Design review of a nanobody against a Methylocystis blue copper protein

The starting design is a 121-residue nanobody that sits against the loops of a blue (type 1) copper domain-containing protein from Methylocystis. All structures and binding effects here come from computation, with nothing measured.

Target sequence: MKSLLLSRRLSLTIGLAALAASPSALAEPAPTQINIEHYAFGPPELTVKAGEKVSFVNNDQIPHSVVVQAPNGETFRSKEQLDEGEAFNVVFSTAGEAAYFCDLHPGMRGKITVTK

Starting design: EVQLVESGGGLVQAGGSLRLSCAASGFVKYMLEYDWYRQAPGKQRVVVASIVYIVSEMYSNSVKGRFTISRDNAKNTVYLQMNSLKPEDTAVYYCAAVDHRTMPGVIDWYWGQGTQVTVSS

Predicted starting complex, target first:
């Protein structure tokens, strides 16, 4: 005797619970990025909060450098030549205005406003 | 009125050397920066070497260690010494003078007409 329907379709499925969503997931925000491209910084002006990381990334084929004059008078310097694809990261501890420039190419400069 | 004239291109076998010259005249001889670019068939023009203040030399990774840029300020001439040439270096080579003084954030390039370099295998 063979009953068909009954079954059990429990299919319900339990299963799949897998809902388990893995966690997740809120990815950390990517650092704020300043691109070096076509002999320029983009964006040339930026606002960040103290403690946020700023990443300078060289997307030109020629090397550049980054020199940052922080609001507290401290100077941060990249290596002398950042090659294509290399990055330089800075974290500011003090609110105020930071200026930055490339010391390899005249006229390349920008500004970061650091808020509390 | 603005003039850069490249010379020294030609046909050379792989492993060989060439020296390119770029004679600057008029306004462009006073620029602080000069670059060499190259354009391979079907590709975009890309920078391979740069010299700023006569002494600050910069190279793309593709030519670093093989090419040397230099400037003779008395002759208003920029040179590119290309050693250990590869077929991949085949391109038209352009000299450029770079003017950063026009306006904040504005850069002007002044170009030569180019010289062909062909590297055979």
């Amino acid at each position: 005797m063979k009953s068909l329907l009954l079954s059990r379709r429990l299919s319900l499925t339990i299963g799949l619970a897998a809902l388990a969503a893995s966690p997740s997931a809120l990815a950390e925000p990517a650092p704020t990025q300043i691109n070096i491209e076509h002999y320029a910084f983009g964006p040339p002006e930026l606002t960040v909060k103290a403690g946020e990381k700023v990443s300078f990334v060289n997307n030109d084929q020629i090397p550049h450098s980054v020199v940052v004059q922080a609001p507290n008078g401290e100077t941060f310097r990249s290596k002398e030549q950042l090659d294509e694809g290399e990055a330089f990261n800075v974290v500011f501890s003090t609110a105020g205005e930071a200026a930055y420039f490339c010391d390899l190419h005249p006229g390349m400069r920008g500004k970061i406003t650091v808020t509390k | 009125e603005v003039q850069l004239v490249e010379s020294g291109g030609g046909l050379v076998q792989a492993g060989g050397s060439l020296r390119l010259s770029c004679a600057a005249s008029g306004f462009v001889k006073y620029m602080l920066e000069y670059d060499w670019y190259r354009q391979a068939p079907g590709k975009q023009r890309v920078v391979v070497a740069s010299i700023v203040y006569i002494v600050s030399e910069m190279y793309s990774n593709s030519v670093k260690g093989r090419f040397t840029i230099s400037r003779d300020n008395a002759k208003n001439t920029v040179y590119l010494q290309m050693n250990s040439l590869k077929p991949e270096d085949t391109a038209v080579y352009y000299c450029a003078a770079v003017d950063h003084r026009t306006m904040p954030g504005v850069i002007d390039w002044y170009w030569g007409q180019g010289t062909q370099v062909t590297v055979s295998s």

Residues are numbered sequentially along each chain, without an antibody numbering scheme. Target Y39 makes hydrogen bonds with binder E33 and D35 in CDR1 and lies against I107 and W109 in CDR3. Binder V52, Y53 and H100 gather around target P106, and H100 also hydrogen-bonds to its backbone.

In the binder's CDR2, M58 spans target I62, P63, L104 and H105, S50 rests on target I62, and E57 has a backbone hydrogen bond to target Q81. Framework residues V46, V47 and S60 cover target Q61 and I62, while binder K64 forms a salt bridge with target D83.

Round 1 makes the changes D35F+E57H+W109I, and predicted affinity falls steeply. The variant cannot be placed reliably, so its contacts are unknown. Phenylalanine cannot replace the hydrogen bond from D35 to target Y39, and isoleucine offers that ring less surface than tryptophan. Either loss may matter, as may the change at E57.

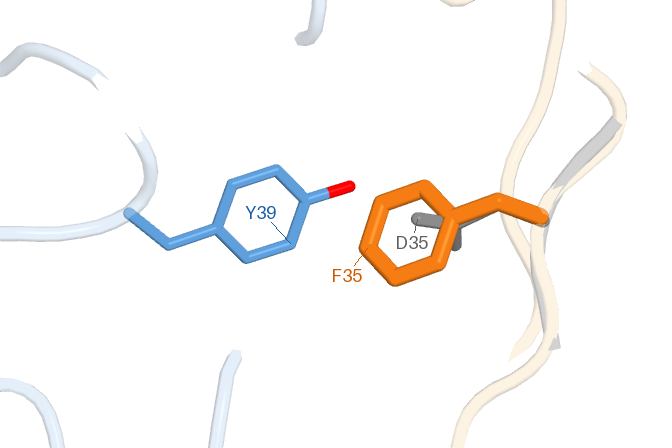
D35F is laid onto the earlier pose beside target Y39, with the old side chain gray, the new one orange and the target blue. Each close-up shows one of several predicted models, with close polar atoms joined by dashes; the text follows the consensus of the predictions, so the two can differ.

In round 2, E33D+Y53D+M58G gives a far poorer predicted binder with no dependable pose. The changes shorten the acid that reaches target Y39, replace the ring on target P106 with a charge, and remove the methionine from a largely nonpolar patch. Each is a plausible cause.

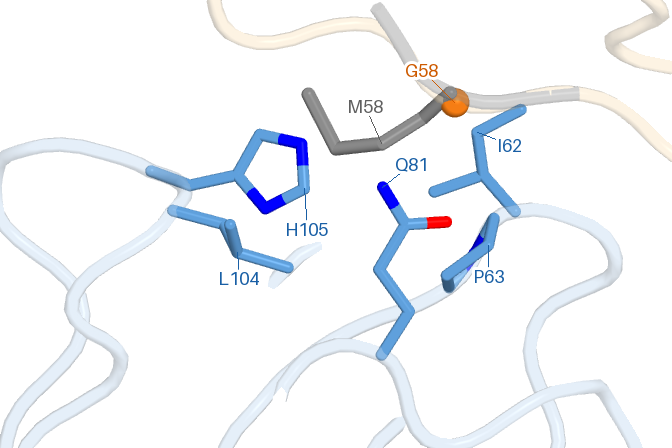
M58G is laid onto the earlier pose among target I62, P63, Q81, L104 and H105.

Round 3 tries V52F alone, which is far inferior by the score. Valine lies against target P106, whereas the phenylalanine variant finds no settled position. The likely reading is that this space suits a compact side chain and cannot take an aromatic ring.

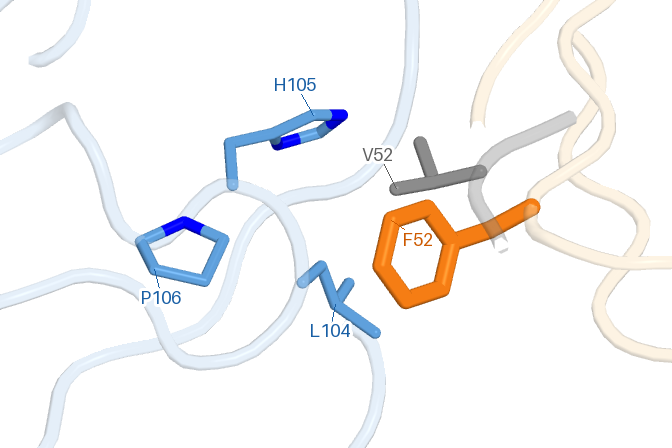
V52F is shown with target L104, H105 and P106.

With S56R+T102S in round 4, predicted affinity rises, and both changes enter the running best. Binder S56 has no lasting contact, but the longer arginine hydrogen-bonds to the backbone of target D103 and lies along target L104. Binder position 102 makes no consistent contact before or after. The arginine's reach may therefore explain the gain, although neither change is tested alone.

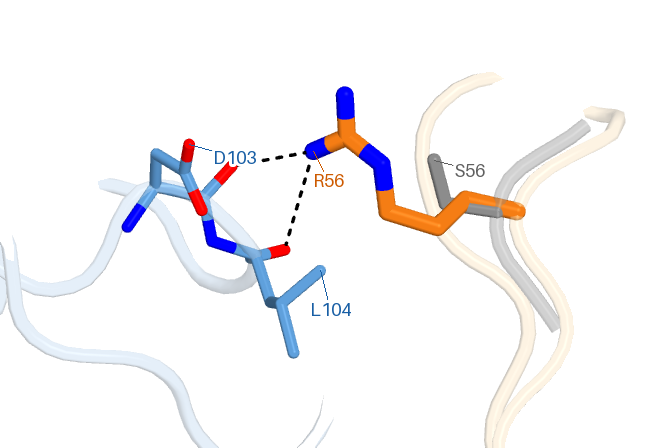
S56R is shown with target D103 and L104.

Round 5 applies E33F+Y59V+H100F, and the result is a much poorer predicted binder. Its placement is uncertain. The phenylalanines cannot form the side-chain hydrogen bonds that E33 and H100 offer target Y39 and the P106 backbone, which may account for the fall. Binder Y59 only grazes target Q61, I62 and P63 beforehand.

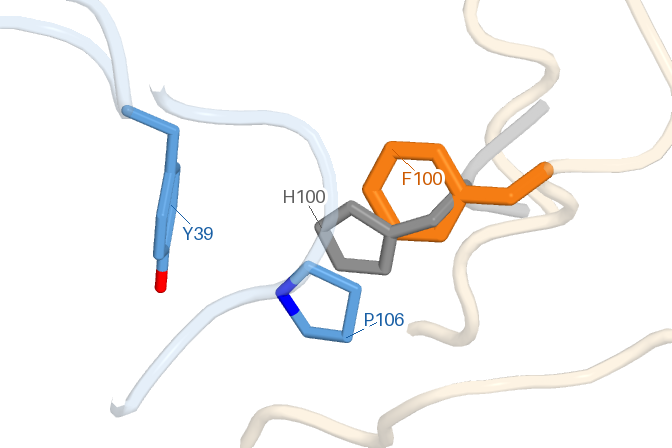
H100F appears beside target Y39 and P106.

R56S+M58G+P104D, in round 6, is far inferior by the score, and no trustworthy complex emerges. The variant gives up the arginine on target D103 and L104, the broad packing of M58, and a proline that rests on target R109. M58G is shared with round 2, which suggests, without proving, that this position needs nonpolar bulk.

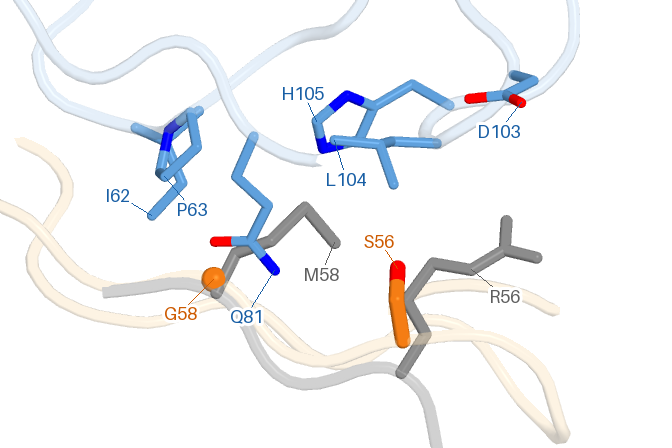
M58G and R56S are laid onto the earlier pose with target I62, P63, Q81, D103, L104 and H105.

Round 7 changes only S50F, and predicted affinity falls sharply. The serine sits against target I62, and with phenylalanine the binding geometry is unresolved. A nonpolar ring suits isoleucine chemically, so lack of room is the more probable problem.

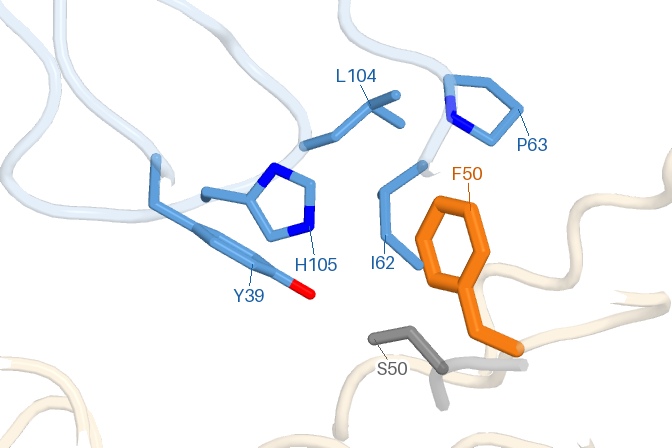
S50F is shown among target Y39, I62, P63, L104 and H105.

In round 8, K29F makes a far poorer predicted binder, one that cannot be positioned with confidence. Binder K29 has no regular contact with the target, so the contacts do not explain this result. An effect on the shape of CDR1 is possible.

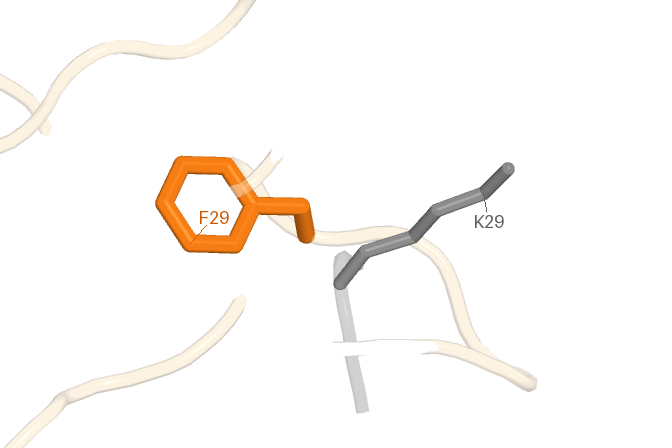
K29F is shown with no target residue near enough to draw.

Round 9 pairs E33L+Y59H and is far inferior to the running best by the score. No reliable pose is found. Leucine is close to glutamate in size but cannot hydrogen-bond to target Y39. Since Y59 is only at the edge of the interface, E33L is the likelier cause, though the pair is not separated.

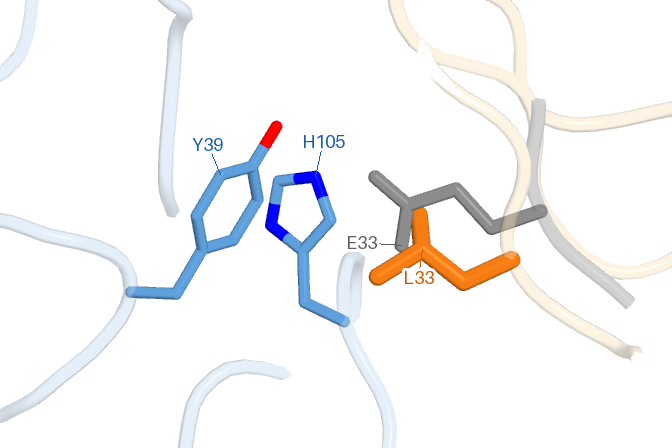
E33L appears with target Y39 and H105.

Under D35M+R56Y+H100A in round 10, predicted affinity falls a long way and the pose becomes uncertain. Each replaced residue makes a hydrogen bond: D35 to target Y39, R56 to the backbone of target D103, and H100 to that of target P106. Disturbing these polar anchors together is probably more than the interface tolerates.

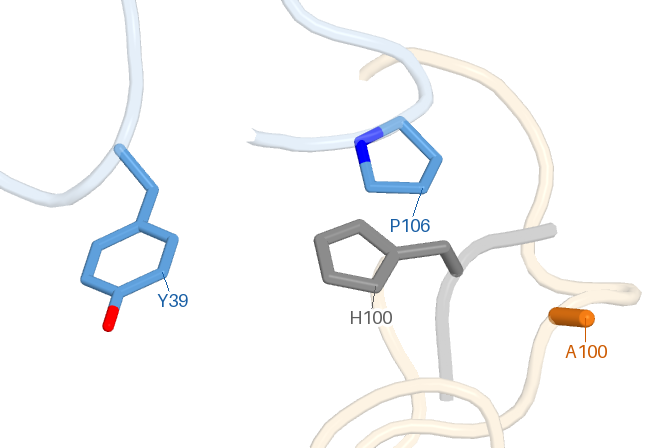
H100A is laid onto the earlier pose beside target Y39 and P106.

Round 11, M58F+H100P, yields a much poorer predicted binder whose contacts cannot be read. A rigid ring may fit the patch around target P63 and L104 less well than flexible methionine. Proline also lacks the histidine ring that meets target P106 and could reshape CDR3.

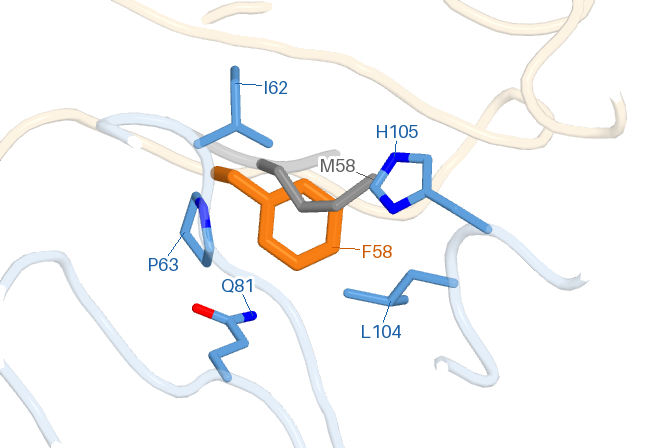
M58F is shown with target I62, P63, Q81, L104 and H105.

Round 12 combines L32W+H100A, which proves far inferior by the score and leaves the binding mode undefined. Binder L32 only brushes target P106, and tryptophan may crowd it, while alanine removes the histidine that packs and bonds there. Every replacement of H100 so far accompanies a large fall, though always alongside other changes.

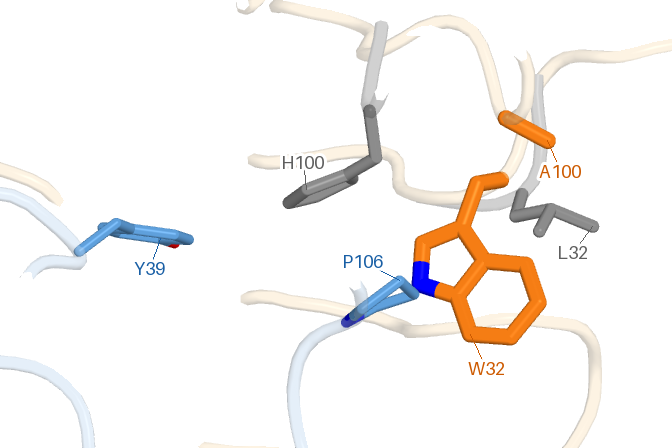
H100A and L32W are laid onto the earlier pose with target Y39 and P106.

Round 13 brings M58L+P104G+I107P, a better predicted binder that becomes the running best. Binder L58 keeps target P63 and L104, adds Q81, and lets go of I62 and H105. Binder P107 lies against target Y39, as the isoleucine did. Binder G104 loses the proline's contact with target R109, and the backbone bond from binder E57 to target Q81 also disappears. These contacts do not readily explain the gain, which might reflect a more suitable CDR3 shape or the fit of leucine.

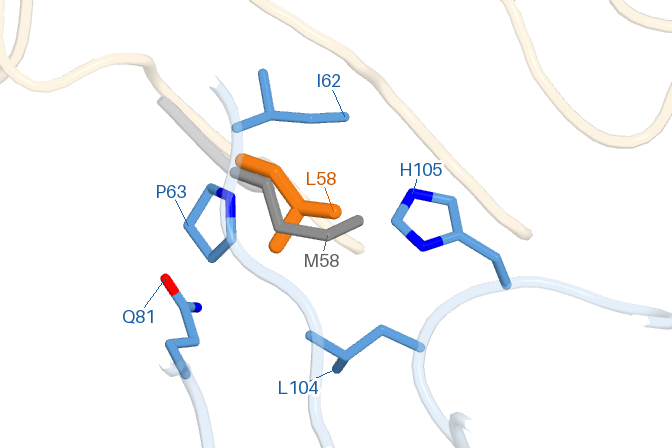
M58L is shown with target I62, P63, Q81, L104 and H105.

With E33I+V52L+V98H in round 14, predicted affinity falls. Binder H98 gains packing against target Y39, but I33 loses the hydrogen bond to that residue and hardly reaches it. Binder L52 merely skims target L104. Elsewhere, binder Y53 and H100 come away from target P106, including the hydrogen bond from H100. The added packing apparently does not make up for these losses.

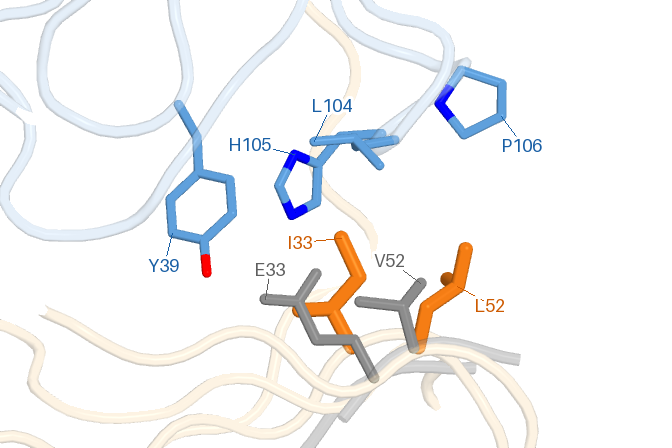
E33I and V52L appear with target Y39, L104, H105 and P106.

Round 15 tests Y53L+R56T+Y59V, a far poorer predicted binder with no credible placement. Threonine is probably too short to replace R56, which now hydrogen-bonds to the backbones of target D103 and L104. Leucine removes the aromatic face on target P106, and the role of the lightly engaged Y59 remains unclear.

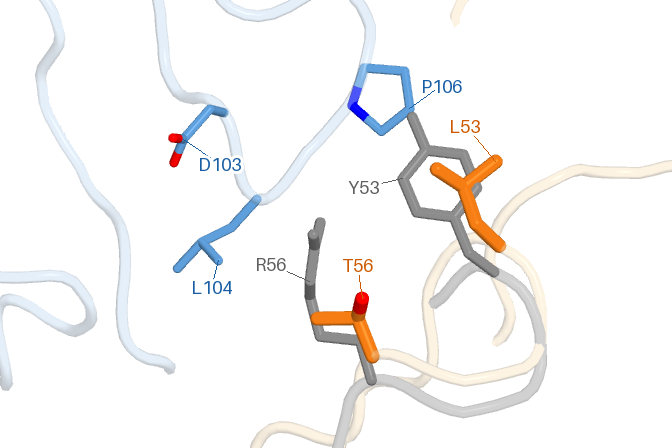
R56T and Y53L are shown with target D103, L104 and P106.

In round 16, M103D alone is superior by the score and is carried forward. The methionine has no stable contact, while the binder's new aspartate just reaches target R109. Opposite charges may help, although no salt bridge appears. Binder D35 and V98 also gain packing on target Y39, and binder V52 on target H105, suggesting that the interface settles more closely.

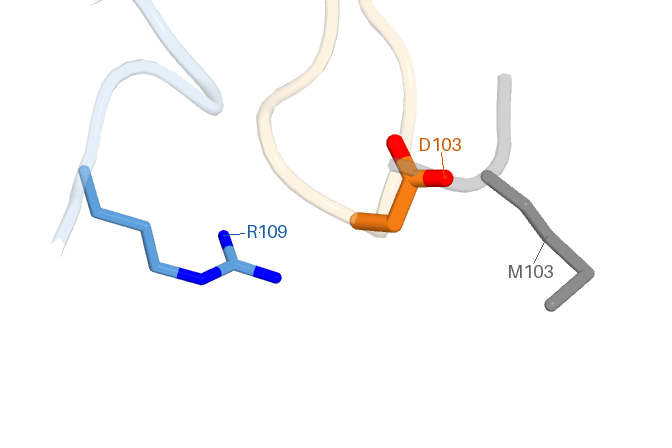
M103D is shown beside target R109, with the old binder laid onto the new pose.

This design is the overall best. It carries S56R+M58L+T102S+M103D+P104G+I107P and is a far better predicted binder than the start, with a confidently modelled interface.

Final design: EVQLVESGGGLVQAGGSLRLSCAASGFVKYMLEYDWYRQAPGKQRVVVASIVYIVRELYSNSVKGRFTISRDNAKNTVYLQMNSLKPEDTAVYYCAAVDHRSDGGVPDWYWGQGTQVTVSS

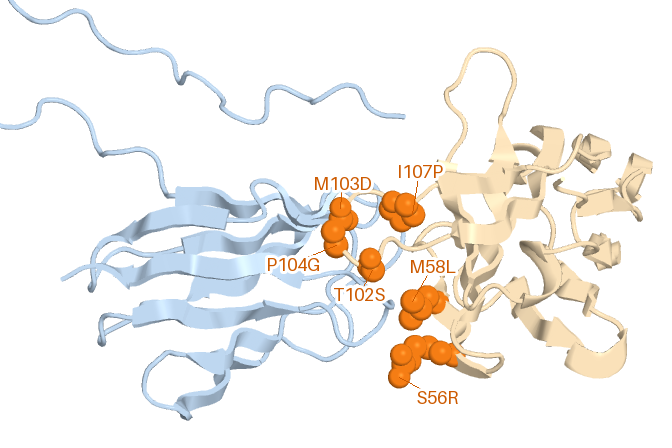
The whole final complex shows the target in pale blue, the binder in pale orange, and side chains that differ from the start as orange spheres.

The predictions favor a binder that holds both target Y39 and target P106. For Y39, that means hydrogen-bonding acids at binder E33 and D35, with nonpolar packing from V98, P107 and W109. For P106, it means the rings of binder Y53 and H100, with the histidine bonding to the target backbone. Support for these preferences comes from contacts and combined changes, so individual contributions remain uncertain.

They also favor a long hydrogen-bond donor at binder 56 and an aliphatic side chain at 58, both against target L104, and an acid at binder 103 near target R109, where binder S102 makes a backbone hydrogen bond in the final model. The framework contacts with target Q61, I62 and D83 persist and look worth keeping. The clearest changes to avoid are phenylalanine at binder 50 or 52, where small side chains appear to fit, and at 29, for reasons the contacts leave open. Variants that put glycine at binder 58 or replace the hydrogen-bonding E33, D35, R56 or H100 are consistently poorer predicted binders.